# Fitting a nanobody to the helix ends of a helix-turn-helix protein

This site on a helix-turn-helix protein from Planctomycetota posed a mixed chemical problem. A binder had to cover a nonpolar patch of methionine, leucine and alanine while accommodating the polar backbone where helices gave way to loops, with a glutamate and a lysine close by. All structures and outcomes here came from computation, and none was measured in an experiment.

Target sequence: MENSRRFSDQIRDAVNASGMSRYALCKAIGLNQGAMSRFMSGKGGMSLENLDRLAELLGLSIVTKPNDEGSE

Starting nanobody: QVQLVESGGGLVQAGGSLRLSCAASGFIDSIKVMYWYRQAPGKEREWVAAINTSSGVERYADSVKGRFTISRDNAKNTVYLQMNSLKPEDTAVYYCNVMAQLSPSLPQYYWGQGTQVTVSA

Structure prediction before any mutation:
């Protein structure tokens, strides 16, 4: 884990690690599938409201690291 | 590790009800979301329902909304799926799945072995 990961890339990783399909995720939180596709490809953003719903569904939270490269 | 044991599956007639249980053990304090999935013969596994362990917010696949209810018992760290108005298309192996965050790293997913639900006419 040698390179810095953007916050948005960590969210993309969580979507990809989920057992839920992108279709199911979109339906569950009320997100347009095109918007999800653009977000996953890095060509679009996601509103804070949709991020809240996605994070809740996927169990995500924000933590601050004690240093620049700390992870377990 | 987190271990999951499903129970409550069986044979039921269309229109009937079943209640599935999934008991979690091990590092259960790290569990952030509990899910139900199902897989019918010859089909891909599909998501059915989710419950967030902190907020209690529930989400459902469209195919089960109004018929199925996910809930949990915090004291035993058990998640339930109450399935009402069952249809033959609900026939599947039902899997319990949890997301646990054991460290600040990427979420870890754990799966149960599944319990068979068969709905007949």
């Amino acid at each position: 884990m040698e390179n810095s990961r953007r916050f948005s890339d960590q969210i993309r990783d969580a979507v990809n690690a989920s057992g839920m399909s992108r279709y199911a995720l979109c339906k569950a939180i009320g997100l347009n599938q095109g918007a999800m596709s653009r977000f996953m490809s890095g060509k679009g953003g996601m509103s804070l409201e949709n991020l809240d719903r996605l994070a809740e569904l996927l169990g995500l939270s924000i933590v601050t690291k004690p240093n620049d490269e700390g992870s377990e | 590790q987190v271990q999951l044991v499903e129970s409550g599956g069986g044979l039921v007639q269309a229109g009937g009800s079943l209640r599935l249980s999934c008991a979690a053990s091990g590092f259960i304090d790290s569990i952030k979301v509990m899910y139900w999935y199902r897989q019918a013969p010859g089909k891909e596994r599909e998501w059915v329902a989710a419950i967030n362990t902190s907020s209690g917010v529930e989400r459902y696949a469209d195919s089960v909304k109004g018929r199925f209810t996910i809930s949990r018992d915090n004291a035993k760290n058990t998640v339930y799926l109450q399935m009402n108005s069952l249809k033959p298309e609900d026939t599947a192996v039902y899997y319990c799945n949890v997301m646990a965050q054991l460290s600040p790293s990427l979420p870890q997913y754990y799966w149960g072995q599944g319990t068979q639900v068969t709905v007949s006419a």

Each variant was made from the reference, the best design up to that point, and compared with it. Residues belong to the nanobody unless marked as the target's.

## CDR2 and the flanking loops

The first variant paired A50Y in CDR2 with L106N in CDR3. A50 had only grazed target L57, and L106 had no lasting partner. The pair was predicted to be very harmful, leaving no reliable model of the complex. Tyrosine may have been too bulky at position 50, but neither swap was tested alone.

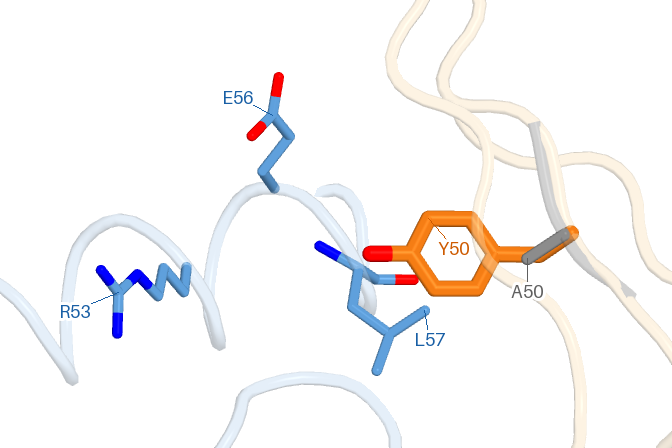
A50Y overlaid on the reference pose near target R53, E56 and L57, with the old side chain gray, the new one orange and target residues blue. Throughout, dashed lines are the polar contacts of just the one model drawn; the text goes by what most predictions agree on, which may be fewer bonds.

A50I came with R59F, which replaced a CDR2 arginine lying against target L57 and near the like-charged target R53. The prediction was harmful. I50 rested on target M20 and L57, F59 met target E56 and L57, and N52 gained a hydrogen bond to target E56. However, K32 left target G59, and framework Y37 lost its contact with target G19 and its bond to the target M20 backbone. The new packing may have displaced the rest of the interface.

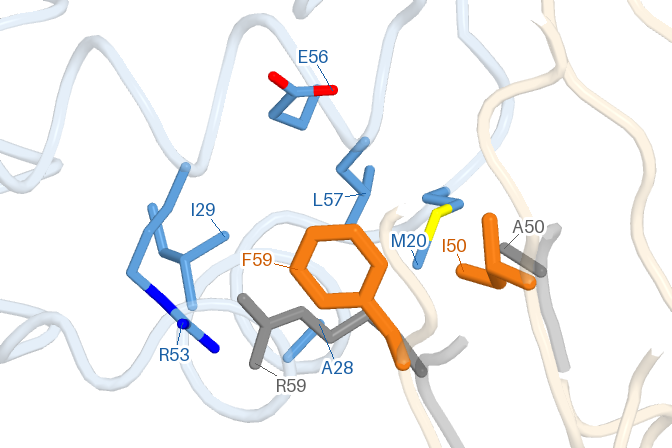
R59F and A50I among target M20, A28, R53, E56 and L57.

K32R in CDR1 was combined with S105A and P107E in CDR3. Of the old residues, only K32 had a regular partner, target G59. This variant was predicted to be strongly harmful and could not be placed with confidence. The contacts did not reveal which swap was responsible.

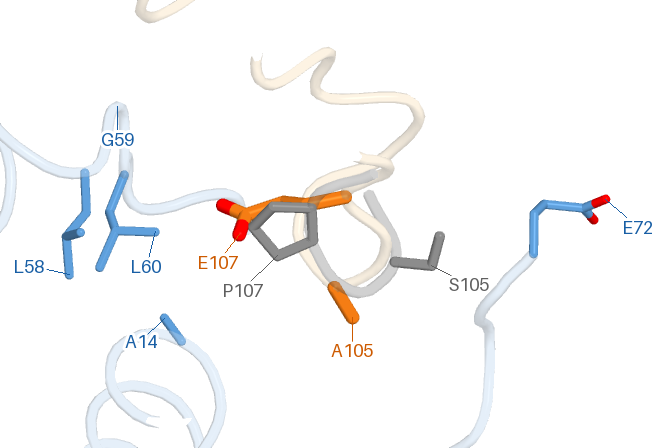
P107E and S105A overlaid on the reference pose, with target A14, L58, G59, L60 and E72.

## The CDR3 edge

Y109N replaced a ring that lay against target A17 and S18, at the end of a helix. It was predicted to be harmful. Asparagine kept no regular contact with the target, although that loss was not necessarily the cause.

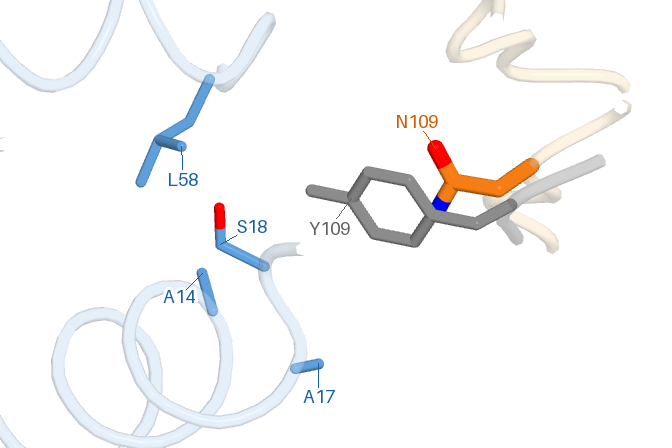
Y109N beside target A14, A17, S18 and L58.

Y109G removed the same side chain from target A17 and S18 altogether, and came out as harmless in the prediction. Glycine found no lasting partner, and M99 also slipped off target G59. Loss of the ring therefore could not by itself explain the asparagine result. The reference kept Y109.

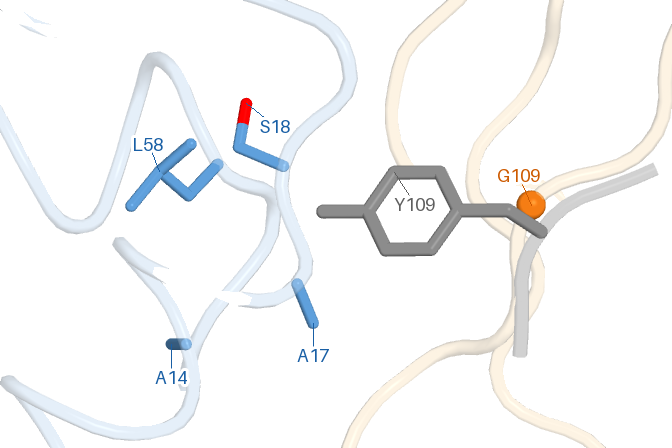
Y109G beside target A14, A17, S18 and L58.

L106I changed the branching of a side chain with no persistent target contact. The computed effect was neutral, and the swap was not kept. Isoleucine was equally unengaged, probably leaving the interface undisturbed.

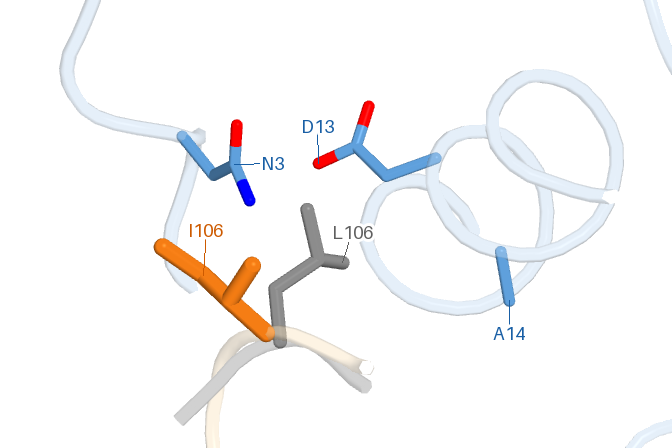
L106I with target N3, D13 and A14.

## Around the target's E56 to G59 stretch

S55D, R59S and P107V were tried together. S55 in CDR2 had hydrogen-bonded to target E56, R59 had leaned on target L57, and P107 had no settled contact. The set was predicted to be very harmful, and no dependable pose emerged. An aspartate facing a glutamate was a plausible cause, though the other swaps could have contributed.

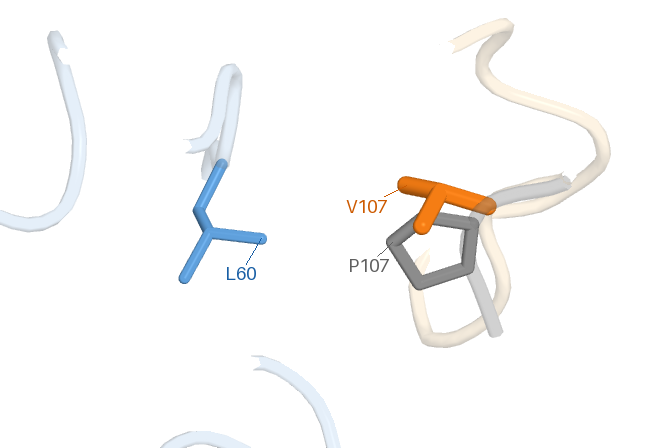
P107V overlaid on the reference pose, with target L60.

K32N put a shorter, neutral amide in place of the lysine touching target G59. It was predicted to be harmless. N32 preserved the contact and added a hydrogen bond to that glycine's backbone, perhaps only repaying the cost of displacing water. K32 stayed in the reference.

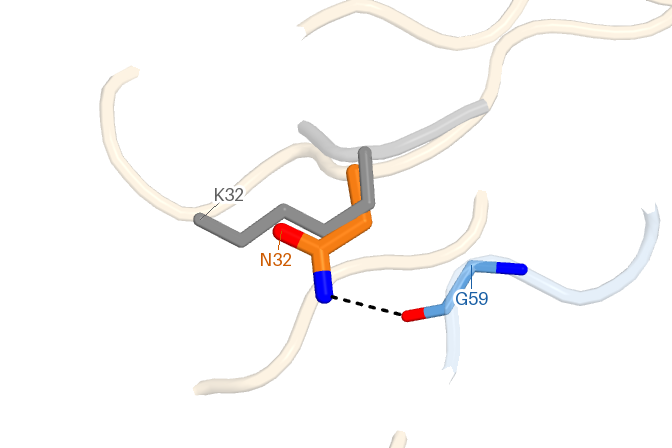
K32N next to target G59.

Y35S shortened a CDR1 residue that covered target M20 and hydrogen-bonded to the backbone of target L57. The predicted harm was large, with no trustworthy pose remaining. Serine retained a hydroxyl but presumably lacked both the reach to that backbone and the surface to cover the methionine.

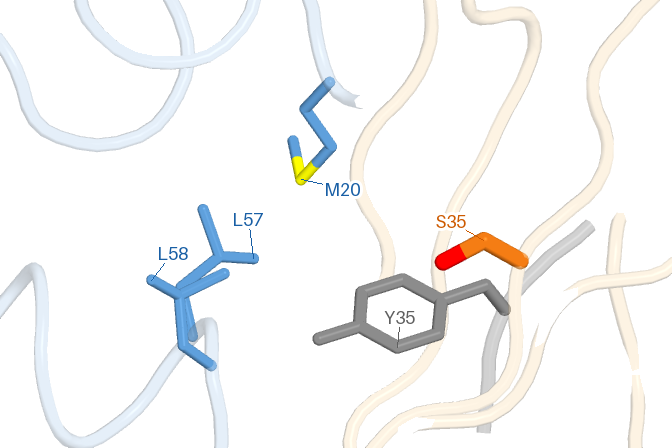
Y35S with target M20, L57 and L58.

M99F exchanged the flexible CDR3 methionine on target G59 for an aromatic ring. This swap was predicted to be helpful and entered the reference. F99 had the same partner, so the gain may have come from a better fit: glycine leaves its backbone exposed, which can suit a flat ring.

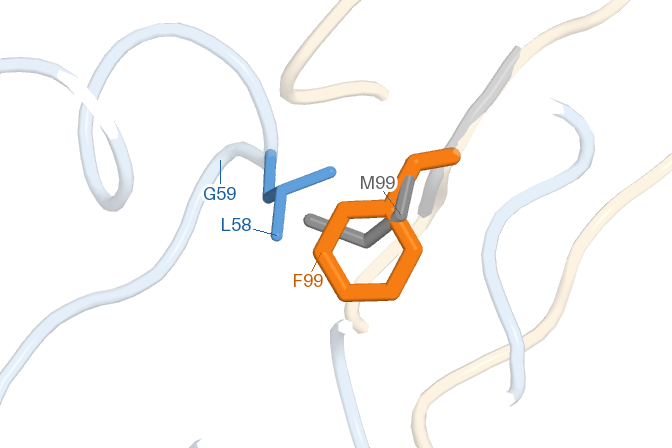
M99F beside target L58 and G59.

## CDR2 and the tyrosine contacts

On the F99 reference, S55R, R59N and Y109F altered the hydrogen bond to target E56, the contact with target L57 and the ring on target A17 and S18, respectively. Together they were predicted to be highly harmful. No convincing complex formed, even though arginine could in principle pair with glutamate, and the damage could not be assigned to one swap.

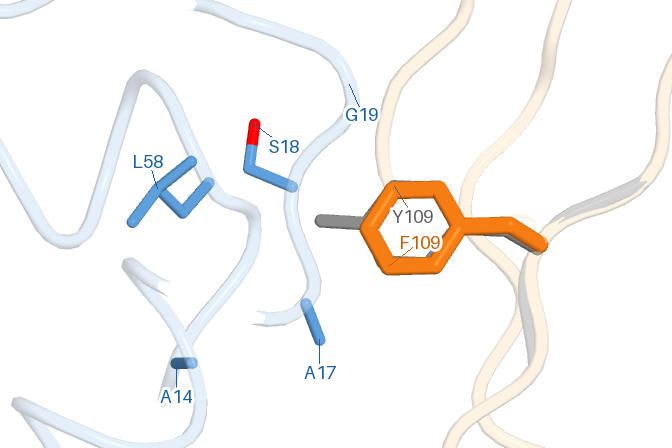
Y109F overlaid on the reference pose near target A17, S18 and G19.

S55D was then tested alone, replacing the hydroxyl bonded to target E56. The prediction was very harmful, with no reliable pose. A carboxylate cannot donate serine's hydrogen bond and would probably repel the glutamate. Since the variant containing R55 had also fared badly, a small neutral donor seemed the best match here.

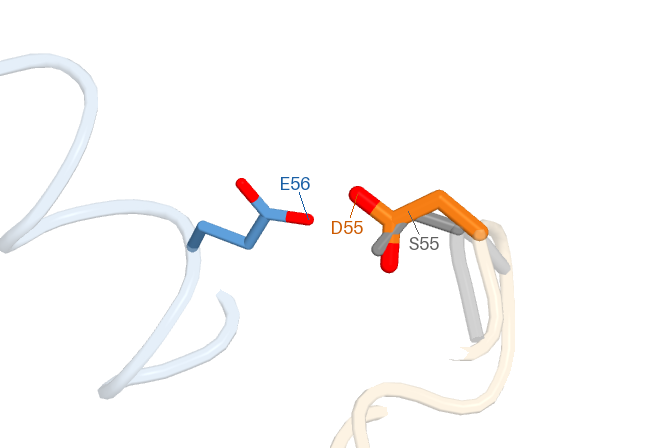
S55D overlaid on the reference pose, facing target E56.

Y109A trimmed the side chain on target A17 and S18 to a methyl group. It was predicted to be severely harmful, and the nanobody's placement became uncertain. The contacts did not explain why glycine had been tolerated while asparagine and alanine were not. Loop conformation may have mattered, as may the intervening change to F99.

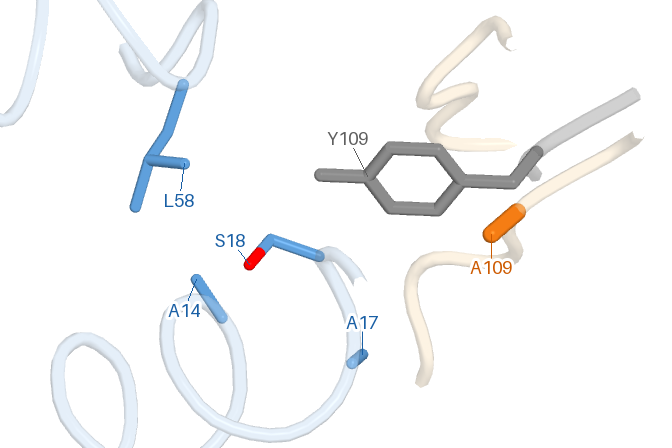
Y109A beside target A14, A17, S18 and L58.

Y35W and V57Y enlarged the tyrosine bridging target M20 and L57 and the CDR2 valine resting on target E56. The computed effect was strongly harmful, and no credible pose resulted. Tryptophan lacked the hydroxyl that had reached the backbone, and either larger ring might have crowded the interface.

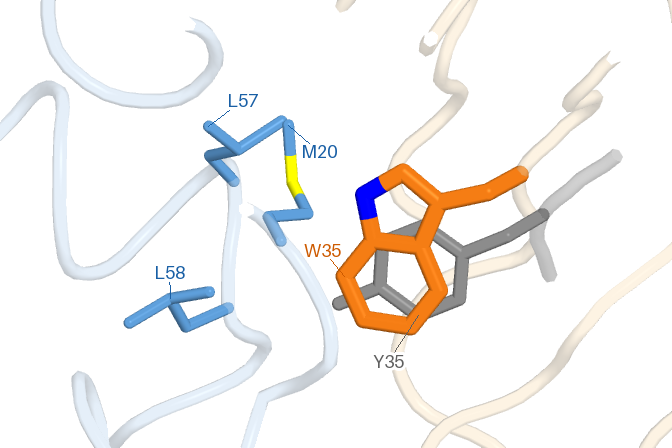
Y35W with target M20, L57 and L58.

## The target's E56 helix and adjoining loop

F99H placed a polar ring where phenylalanine lay on target G59. The swap was predicted to be harmless. Histidine held that contact and hydrogen-bonded to the backbone of target L58, suggesting that a flat ring mattered more here than its polarity. F99 was retained.

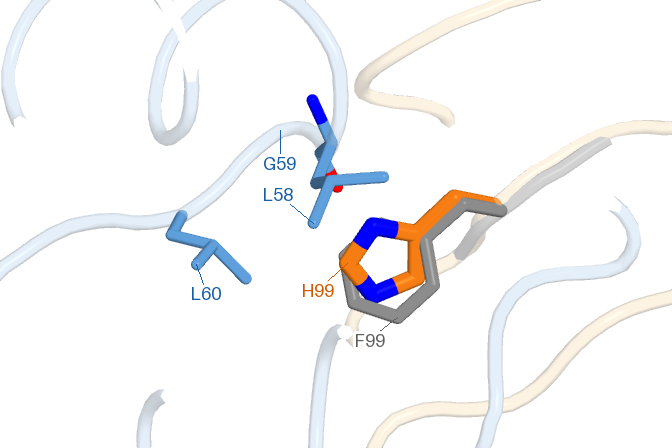
F99H beside target L58, G59 and L60.

V57T and R59W changed the valine on target E56 and the arginine that touched target L57 near target R53. Predicted to be helpful, both were carried forward. T57 kept valine's packing and added a hydrogen bond to target E56, while W59 spread across target A28, E56 and L57. The gain could have reflected the new bond, broader nonpolar cover or relief of charge repulsion, since the swaps were not separated.

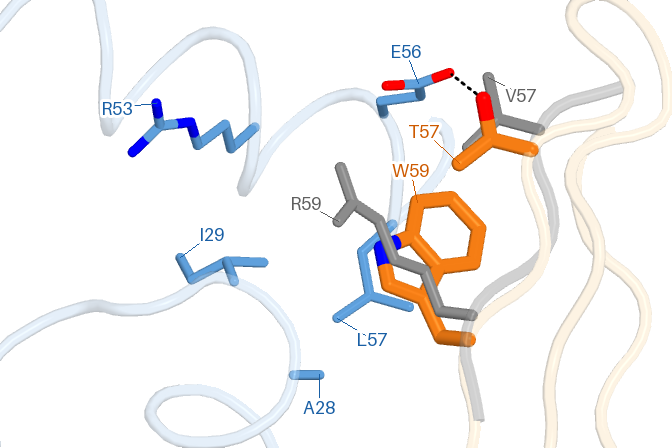
R59W and V57T among target A28, I29, R53, E56 and L57.

Y35L, W59Y and Y109V shrank the aromatic residues on target M20 and L57, on target A28, E56 and L57, and on target A17 and S18, respectively. This combination was predicted to be very harmful. L35 only brushed target M20 and made no backbone bond, Y59 lost target E56, and V109 held only target S18. Framework W47 gained target A24, and F99 moved from target G59 to L58. Given Y35S, losing Y35 was a likely contributor.

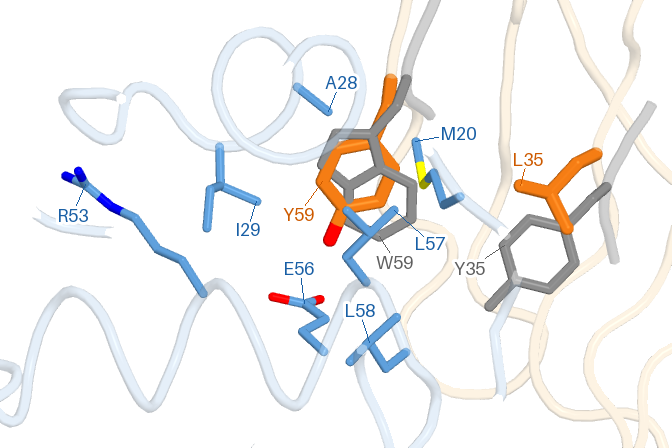
W59Y and Y35L with target M20, A28, E56, L57 and L58.

T57I removed the hydroxyl from the threonine that touched and hydrogen-bonded to target E56. It registered as harmless in the prediction and was not adopted. I57 still lay against the glutamate, while N52 traded its packing there for a new hydrogen bond. Either the threonine's bond mattered little or N52 may have compensated.

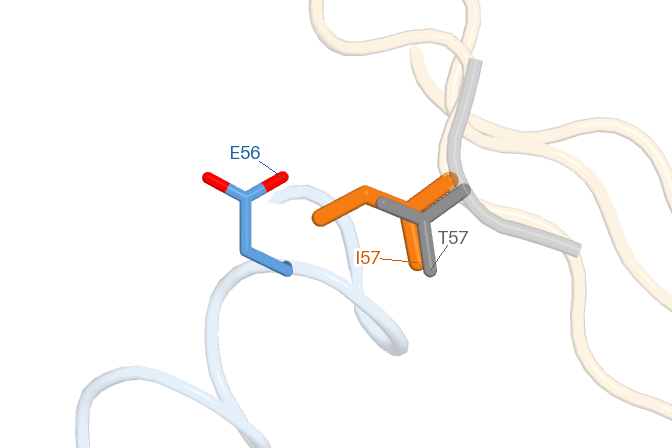
T57I next to target E56.

K32R, T57H and L106P changed the lysine on target G59, the threonine bonded to target E56 and an unengaged CDR3 leucine. The set was predicted to be helpful and became the reference. R32 stayed on target G59 and hydrogen-bonded to its backbone and to target S61. H57 preserved threonine's contacts, and P106 had no regular partner.

Arginine's long, forked hydrogen-bond donor plausibly suited this loop, but histidine's fit or a stiffer CDR3 could also have helped. K32R had earlier appeared in a very harmful combination, so its own effect remained unresolved.

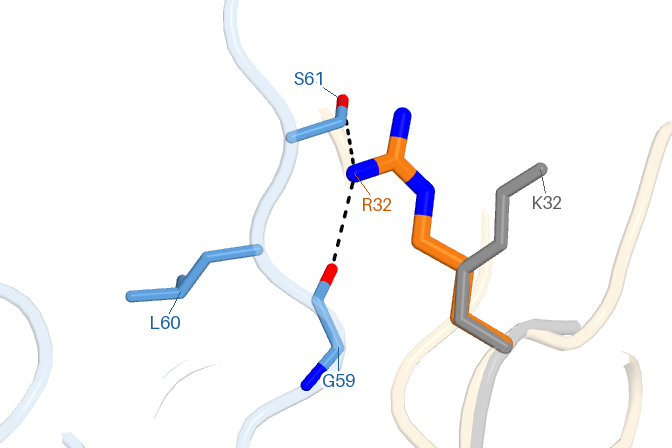
K32R beside target G59, L60 and S61.

## The assembled interface

The best design carried K32R, V57H, R59W, M99F and L106P relative to the start. It was predicted to be far better than the starting nanobody, with a confidently modelled interface.

Final nanobody: QVQLVESGGGLVQAGGSLRLSCAASGFIDSIRVMYWYRQAPGKEREWVAAINTSSGHEWYADSVKGRFTISRDNAKNTVYLQMNSLKPEDTAVYYCNVFAQLSPSPPQYYWGQGTQVTVSA

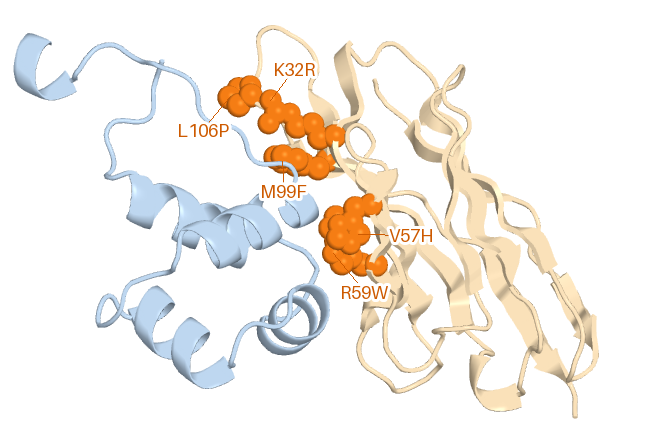
The whole final complex, with the target pale blue, the nanobody pale orange and side chains that differ from the start as orange spheres.

The predictions favored an aromatic cover over the target's nonpolar patch, with hydrogen bonds to the nearby backbone. Y35 supplied both at target M20 and L57, and every variant that replaced it fared far worse. Framework Y37 and W47 also covered target M20, and D62 formed a salt bridge with target K27, although these positions were never varied. A flat ring at position 99, phenylalanine or histidine, suited target G59. Tryptophan at 59 over target A28 and L57, and arginine at 32 along target G59 and S61, were favored as parts of combinations.

Around target E56, the models favored keeping the neutral hydrogen-bonding residues N52 and S55, while position 57 accepted polar or aliphatic side chains. They argued against an acid at 55 and, less directly, against bulk at 50. Tyrosine remained the safest choice at 109, where replacements behaved erratically. Added contacts alone did not ensure a predicted gain, and the helpful variants were those that refined the fit while leaving the existing backbone hydrogen bonds in place.